Interviewer: The target is a bacterial KTSC domain-containing protein: MEPYQNVNGNSGIAGYEIGDTCIEVEFADTGRVYCYSYKSAGRENVEEMKRLAAQGHGLNSFINRRVKYLYEK

The starting antibody Fv, numbered sequentially along each chain, is: VH: QVQLVESGGGVVRPGRSLRLSCAASGFTFSKFHMNWVRQAPGKGLEWVAYITRGLSRKYYRDSVKGRFTISRDDSKNTLYLQMNSLRTEDTAVYYCARGIDTRTVGSPAQGTMAVWGLGTTVTVSS VL: DIVMTQSPLSLSVTPGEPASISCRSSQSLLEEFGDTLLDWYLQKPGHSPQLLIYLASNRASGVPDRFSGSGSGTEYTLKISRVEAEDVGVYYCMQSHKNPLTFGQGTKLEIK

Designer: Every structure and binding effect discussed here is computed, not measured.

Interviewer: What happens in the first trial, VH R53Y?

Designer: VH Arg53, in CDR-H2, forms a salt bridge with target Glu24. With tyrosine, the design is more likely to bind, by the model, and becomes the reference. The ring rests against target Met1 and Val33, and covering these nonpolar groups may outweigh losing the charge pair and a few contacts elsewhere.

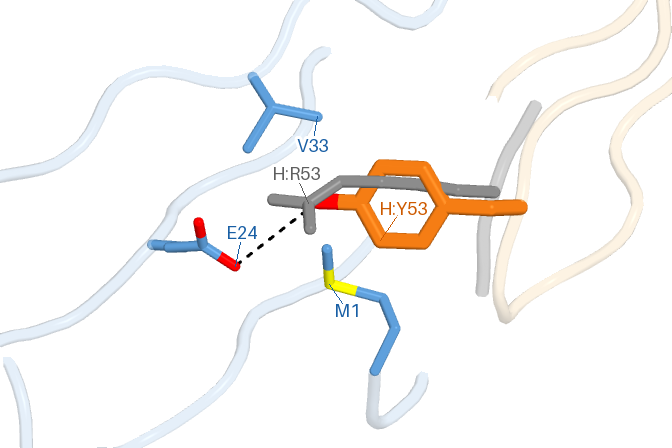
VH R53Y is shown with the old side chain gray, the new one orange, and target Met1, Glu24 and Val33 blue. Each close-up shows one of several predicted models, with close polar atoms joined by dashes; the text goes by what most predictions agree on, which may be fewer bonds.

Interviewer: What about VH P108G?

Designer: VH Pro108, in CDR-H3, lies against target Arg32, Tyr34 and Tyr71. The model finds this variant less likely to bind than the reference. Glycine only grazes the two tyrosines, so in this background the lost packing seems to go unrepaid.

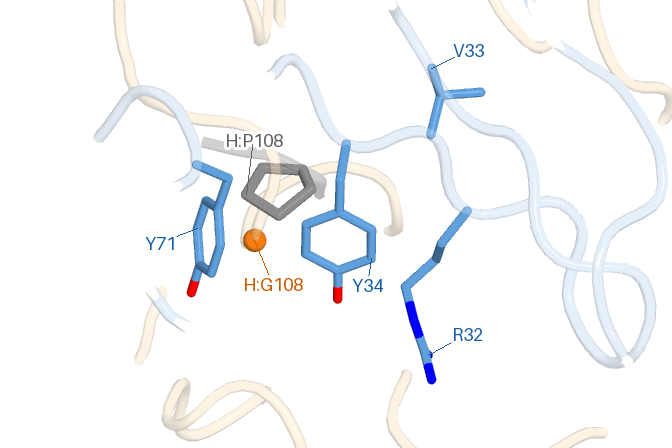
VH P108G is shown with target Arg32, Val33, Tyr34 and Tyr71.

Interviewer: How does VH H33F fare?

Designer: VH His33, in CDR-H1, hydrogen-bonds to the backbone of target Gly31. Binding is less likely with phenylalanine, by the model. Its ring still meets Gly31 but has no nitrogen to form that bond, which probably explains the cost.

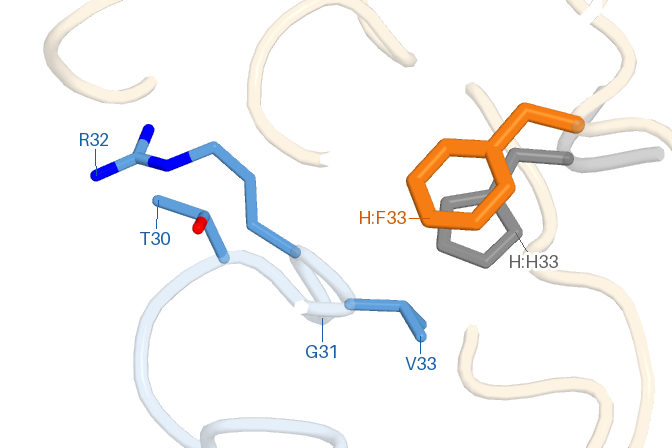
VH H33F appears beside target Thr30, Gly31, Arg32 and Val33.

Interviewer: And VH Q110F?

Designer: VH Gln110, in CDR-H3, contacts target Arg32 and Val33 and hydrogen-bonds to the Val33 backbone. The mutation makes binding less likely in the model. Phenylalanine settles against target Thr30 and Arg32, apparently a poor exchange for the amide's hold on Val33.

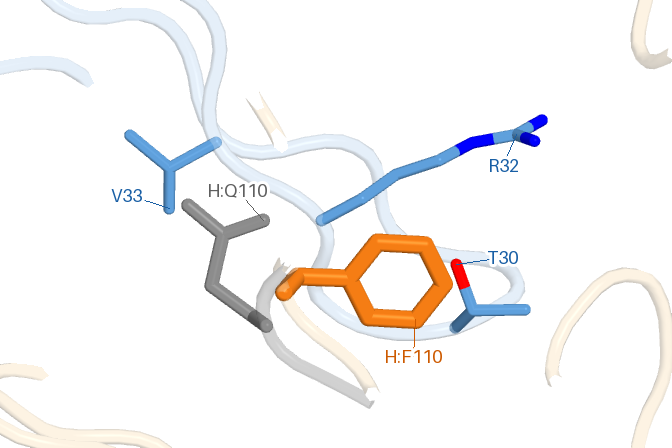
VH Q110F is drawn with target Thr30, Arg32 and Val33.

Interviewer: What does VH T52N do?

Designer: VH Thr52, in CDR-H2, only brushes target Glu26 and Gly31. By the model, the asparagine variant is far less likely to bind. No reliable arrangement of the complex emerges, so contacts cannot explain the drop. Threonine may help shape the loop.

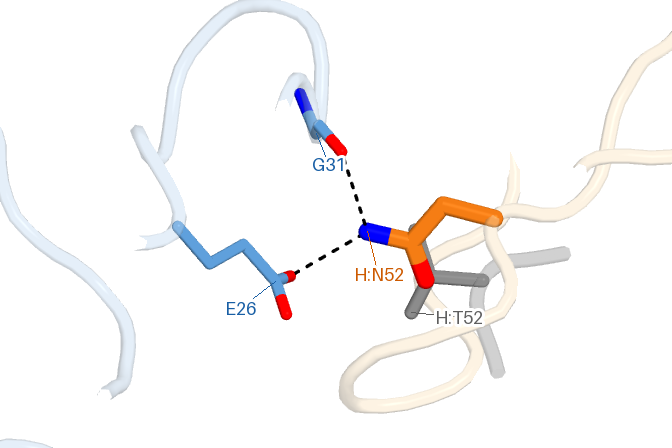
VH T52N is shown near target Glu26 and Gly31.

Interviewer: What comes of VH H33I?

Designer: The reference still has histidine bonded to the target's Gly31 backbone. Isoleucine leaves the design far less likely to bind, by the model. It makes no lasting target contact, while phenylalanine at least touches Gly31. Both the flat ring and the hydrogen bond may therefore matter.

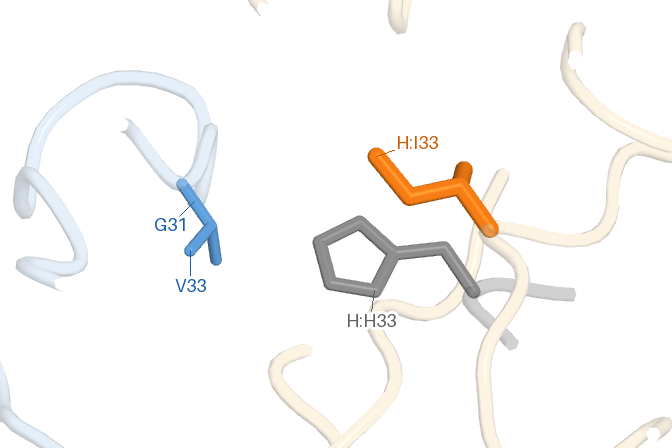
VH H33I appears with target Gly31 and Val33.

Interviewer: How about VL F33W?

Designer: VL Phe33, in CDR-L1, nestles among target Phe27, Tyr34, Ile63, Lys68 and Tyr71. The model rates the tryptophan variant less likely to bind. It keeps most contacts and adds hydrogen bonds to target Tyr36 and the Lys68 backbone, but loses Ile63. Perhaps the larger ring fits less well, despite the extra bonds.

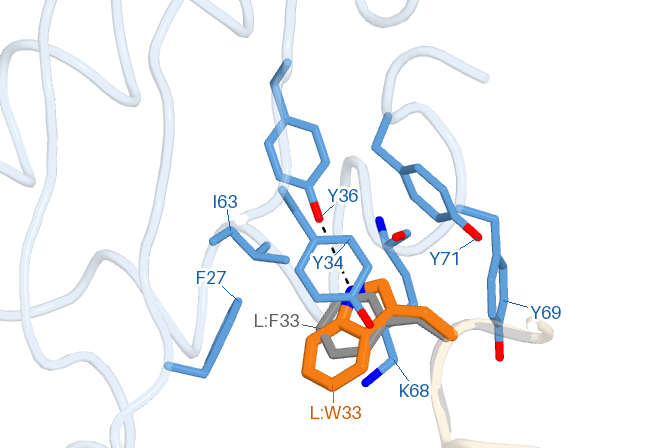
VL F33W is drawn among target Phe27, Tyr34, Tyr36, Ile63, Lys68 and Tyr71.

Interviewer: What happens with VH Y53F?

Designer: VH Tyr53 leans on target Met1 and Val33. Without its hydroxyl, the design is less likely to bind, by the model. Phenylalanine keeps both contacts, which suggests that the polar tip contributes too, possibly through nearby target Glu24.

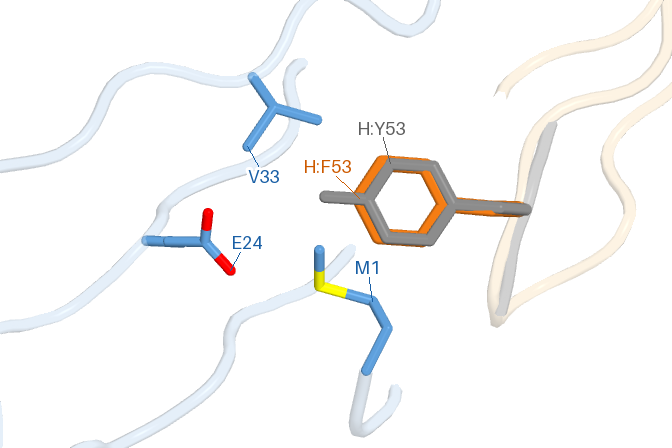
VH Y53F is shown with target Met1, Glu24 and Val33.

Interviewer: And VH R57H?

Designer: VH Arg57, in CDR-H2, lies along target Ala14 and Ala28 and forms a salt bridge with Glu26. Histidine makes binding less likely, according to the model. It hydrogen-bonds to Glu26 but leaves both alanines, plausibly because it is shorter, and it is also mostly uncharged.

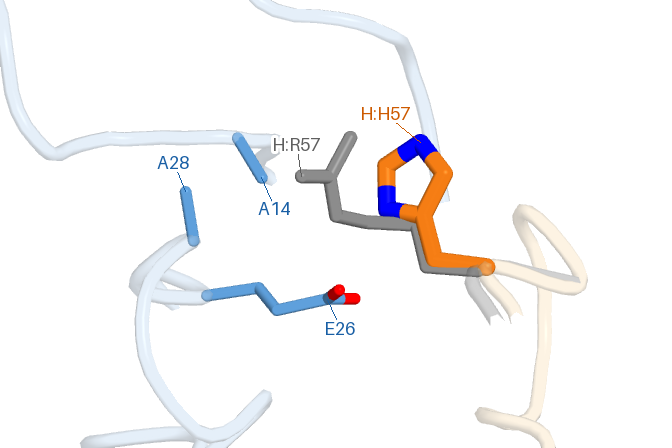
VH R57H appears beside target Ala14, Glu26 and Ala28.

Interviewer: How does VL D35L fare?

Designer: VL Asp35, in CDR-L1, hydrogen-bonds to target Tyr71. The model finds the leucine variant more likely to bind, so this mutation joins VH R53Y in the reference. Leucine only skims target Tyr34 and Tyr71, so contacts explain little. Removing a charge beside these rings may lower the cost of shedding water.

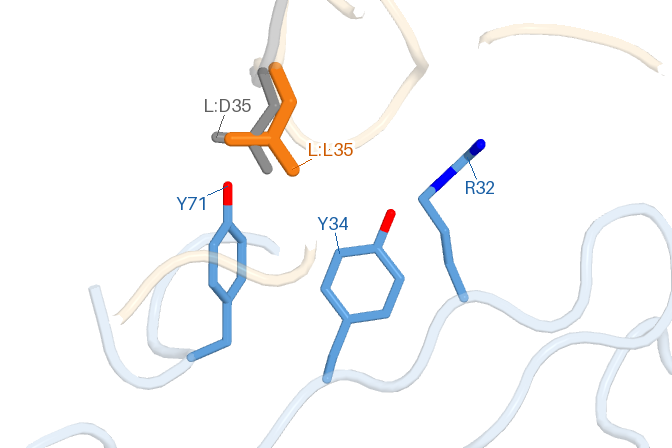
VL D35L is drawn with target Arg32, Tyr34 and Tyr71.

Interviewer: What does VH Y53N do?

Designer: In this reference, VH Tyr53 touches target Met1 and Val33 and hydrogen-bonds to Glu24. Binding becomes far less likely, by the model. Asparagine loses all three and only just reaches target Glu26. Taken with phenylalanine, this suggests that the site favors a ring and a polar tip together.

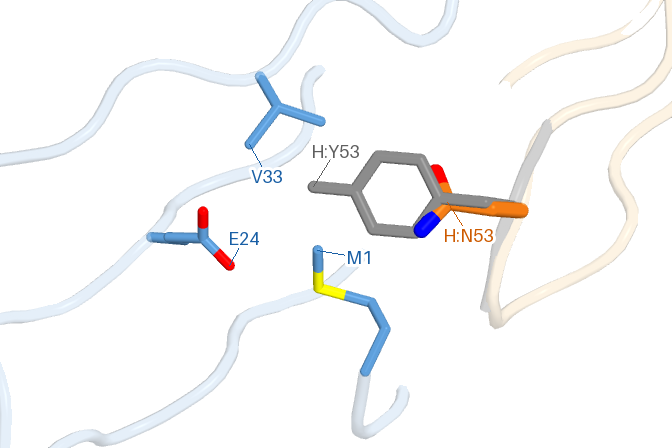
VH Y53N is shown with target Met1, Glu24 and Val33.

Interviewer: What about VH P108N?

Designer: VH Pro108 now rests on target Tyr34 and Tyr71. With asparagine, the design is less likely to bind in the model. Both contacts persist, but VH Gly106 loses a backbone bond to target Lys73, and VH Gln110 loses its packing against target Arg32. The loop may shift unfavorably.

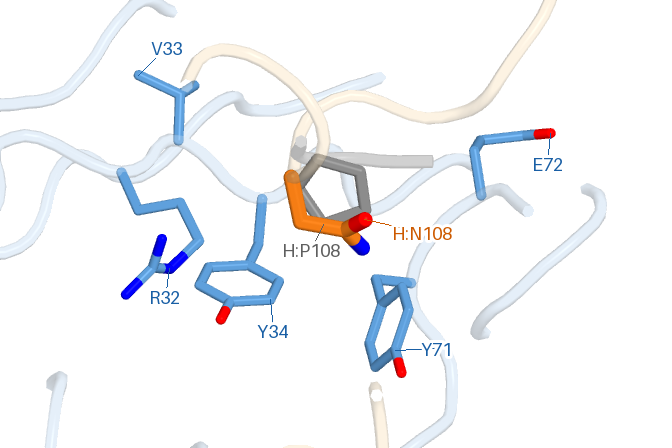
VH P108N appears with target Arg32, Val33, Tyr34, Tyr71 and Glu72.

Interviewer: And VH P108M?

Designer: This replaces the same proline against target Tyr34 and Tyr71. By the model, binding is less likely than for the reference. Methionine contacts target Arg32 instead of the tyrosines, and the VH Gly106 bond again disappears. A longer side chain may be hard to accommodate here.

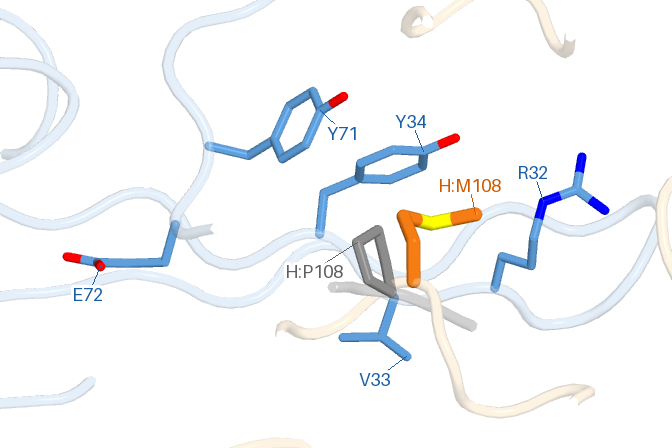
VH P108M is drawn with target Arg32, Val33, Tyr34, Tyr71 and Glu72.

Interviewer: What comes of VL E32D?

Designer: VL Glu32, in CDR-L1, lies against target Lys68 and forms a salt bridge with it. The variant is about as likely to bind, by the model, so the reference keeps glutamate. Aspartate loses the packing but retains the bridge, suggesting that charge matters more than length.

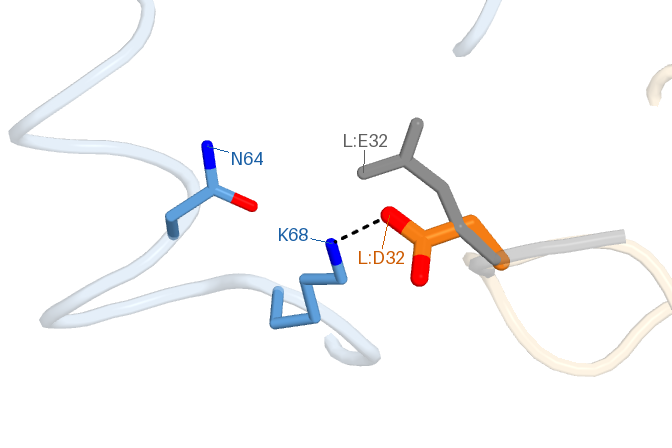
VL E32D is shown beside target Asn64 and Lys68.

Interviewer: What does VH P108G do in the current reference?

Designer: Proline again starts against target Tyr34 and Tyr71. This time the design is more likely to bind, by the model, and glycine is carried forward. Its backbone hydrogen-bonds to that of target Val33. Neighboring VH Ser107 gains contacts with both tyrosines and a bond to the target's Cys35 backbone, although the VH Gly106 bond goes.

Glycine's flexibility may let the loop settle against the target strand. The only sequence difference from the earlier glycine trial is VL D35L, near the same tyrosines, so the benefit appears to depend on that mutation.

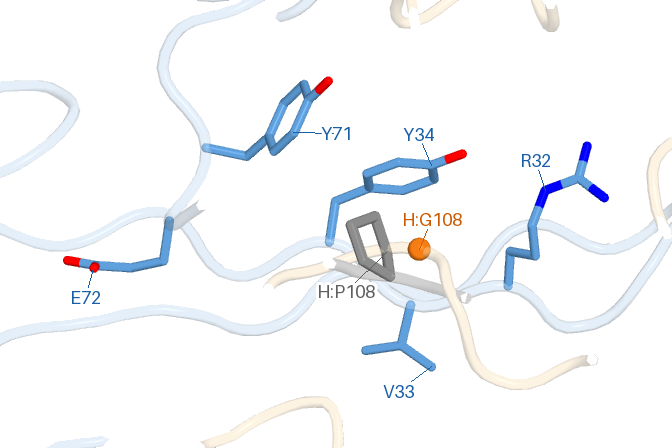
VH P108G appears with target Arg32, Val33, Tyr34, Tyr71 and Glu72.

Interviewer: How about VH Y59L?

Designer: VH Tyr59, in CDR-H2, covers target Asp29 and Thr30 and hydrogen-bonds to the Ala28 backbone. The model judges the leucine variant less likely to bind. Only faint contact with Asp29 remains, probably because leucine lacks the reach and the hydroxyl to engage this target loop.

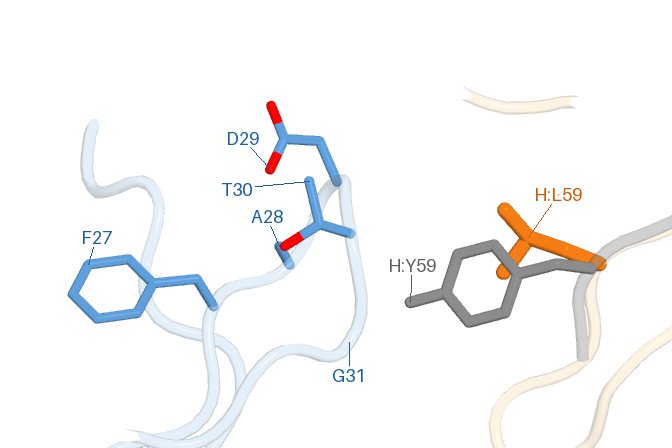
VH Y59L is drawn with target Phe27 through Gly31.

Interviewer: What happens with VH Q110V?

Designer: VH Gln110 still contacts target Arg32 and Val33 and bonds to the Val33 backbone. Valine makes the design far less likely to bind, by the model. It keeps only Arg32, and VH Tyr53 also loses Val33. As with phenylalanine, a nonpolar group seems unable to replace the amide.

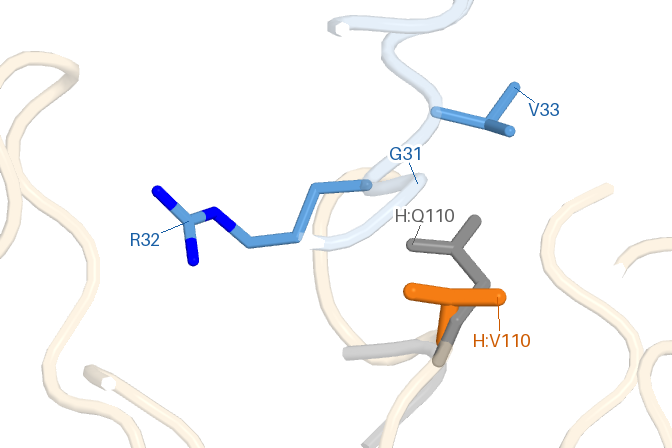
VH Q110V is shown with target Gly31, Arg32 and Val33.

Interviewer: And VH S107V?

Designer: VH Ser107, in CDR-H3, sits against target Tyr34 and Tyr71 and hydrogen-bonds to the backbones of Cys35 and Glu72. In the model, binding is far less likely with valine. Of these contacts it retains only Tyr71. The missing hydroxyl and added bulk probably undo the close fit.

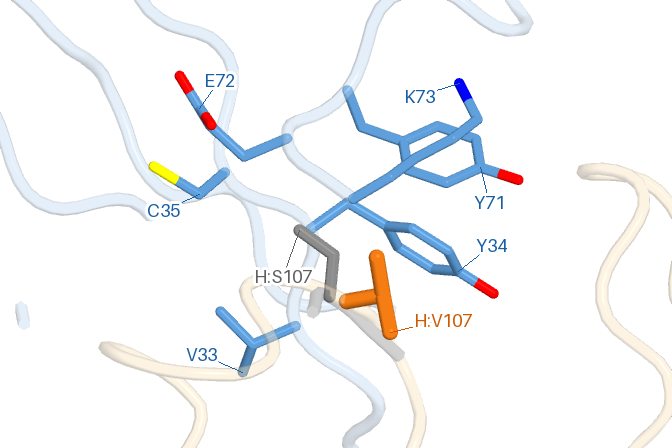
VH S107V appears with target Tyr34, Cys35, Tyr71 and Glu72.

Interviewer: Which design is best overall?

Designer: The one combining VH R53Y, VH P108G and VL D35L. By the model, it is far more likely to bind than the start, and its interface is predicted with confidence. Its sequence is: VH: QVQLVESGGGVVRPGRSLRLSCAASGFTFSKFHMNWVRQAPGKGLEWVAYITYGLSRKYYRDSVKGRFTISRDDSKNTLYLQMNSLRTEDTAVYYCARGIDTRTVGSGAQGTMAVWGLGTTVTVSS VL: DIVMTQSPLSLSVTPGEPASISCRSSQSLLEEFGLTLLDWYLQKPGHSPQLLIYLASNRASGVPDRFSGSGSGTEYTLKISRVEAEDVGVYYCMQSHKNPLTFGQGTKLEIK

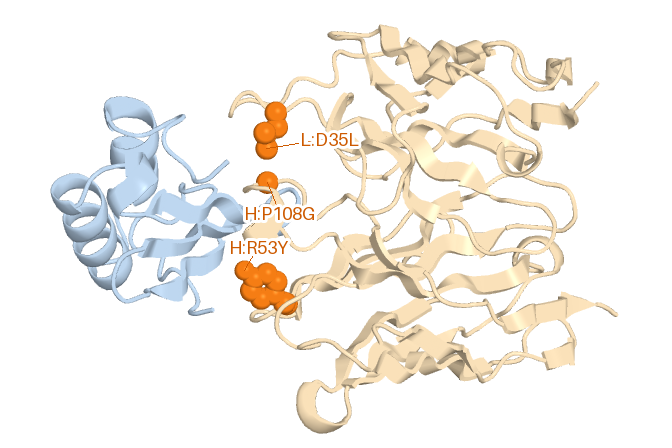
The whole final complex is shown with the target pale blue, the binder pale orange, and side chains that differ from the start as orange spheres.

Interviewer: What does this target want from a binder?

Designer: The predictions favor side chains that hydrogen-bond to the target's backbone: VH His33 to Gly31, VH Tyr59 to Ala28, VH Gln110 to Val33, and VH Ser107 to Cys35 and Glu72. Every nonpolar replacement tried at these positions lowers the predicted chance of binding.

They also favor tyrosine at VH 53, spanning target Met1, Val33 and Glu24, a long arginine at VH 57, and phenylalanine over tryptophan at VL 33, among the target's aromatic rings. Either acidic residue serves at VL 32, opposite target Lys68. Near target Tyr34 and Tyr71, they prefer leucine at VL 35 and, with that in place, glycine at VH 108. They argue against asparagine or methionine at VH 108, and against swapping VH Thr52 for asparagine, however lightly that threonine touches the target.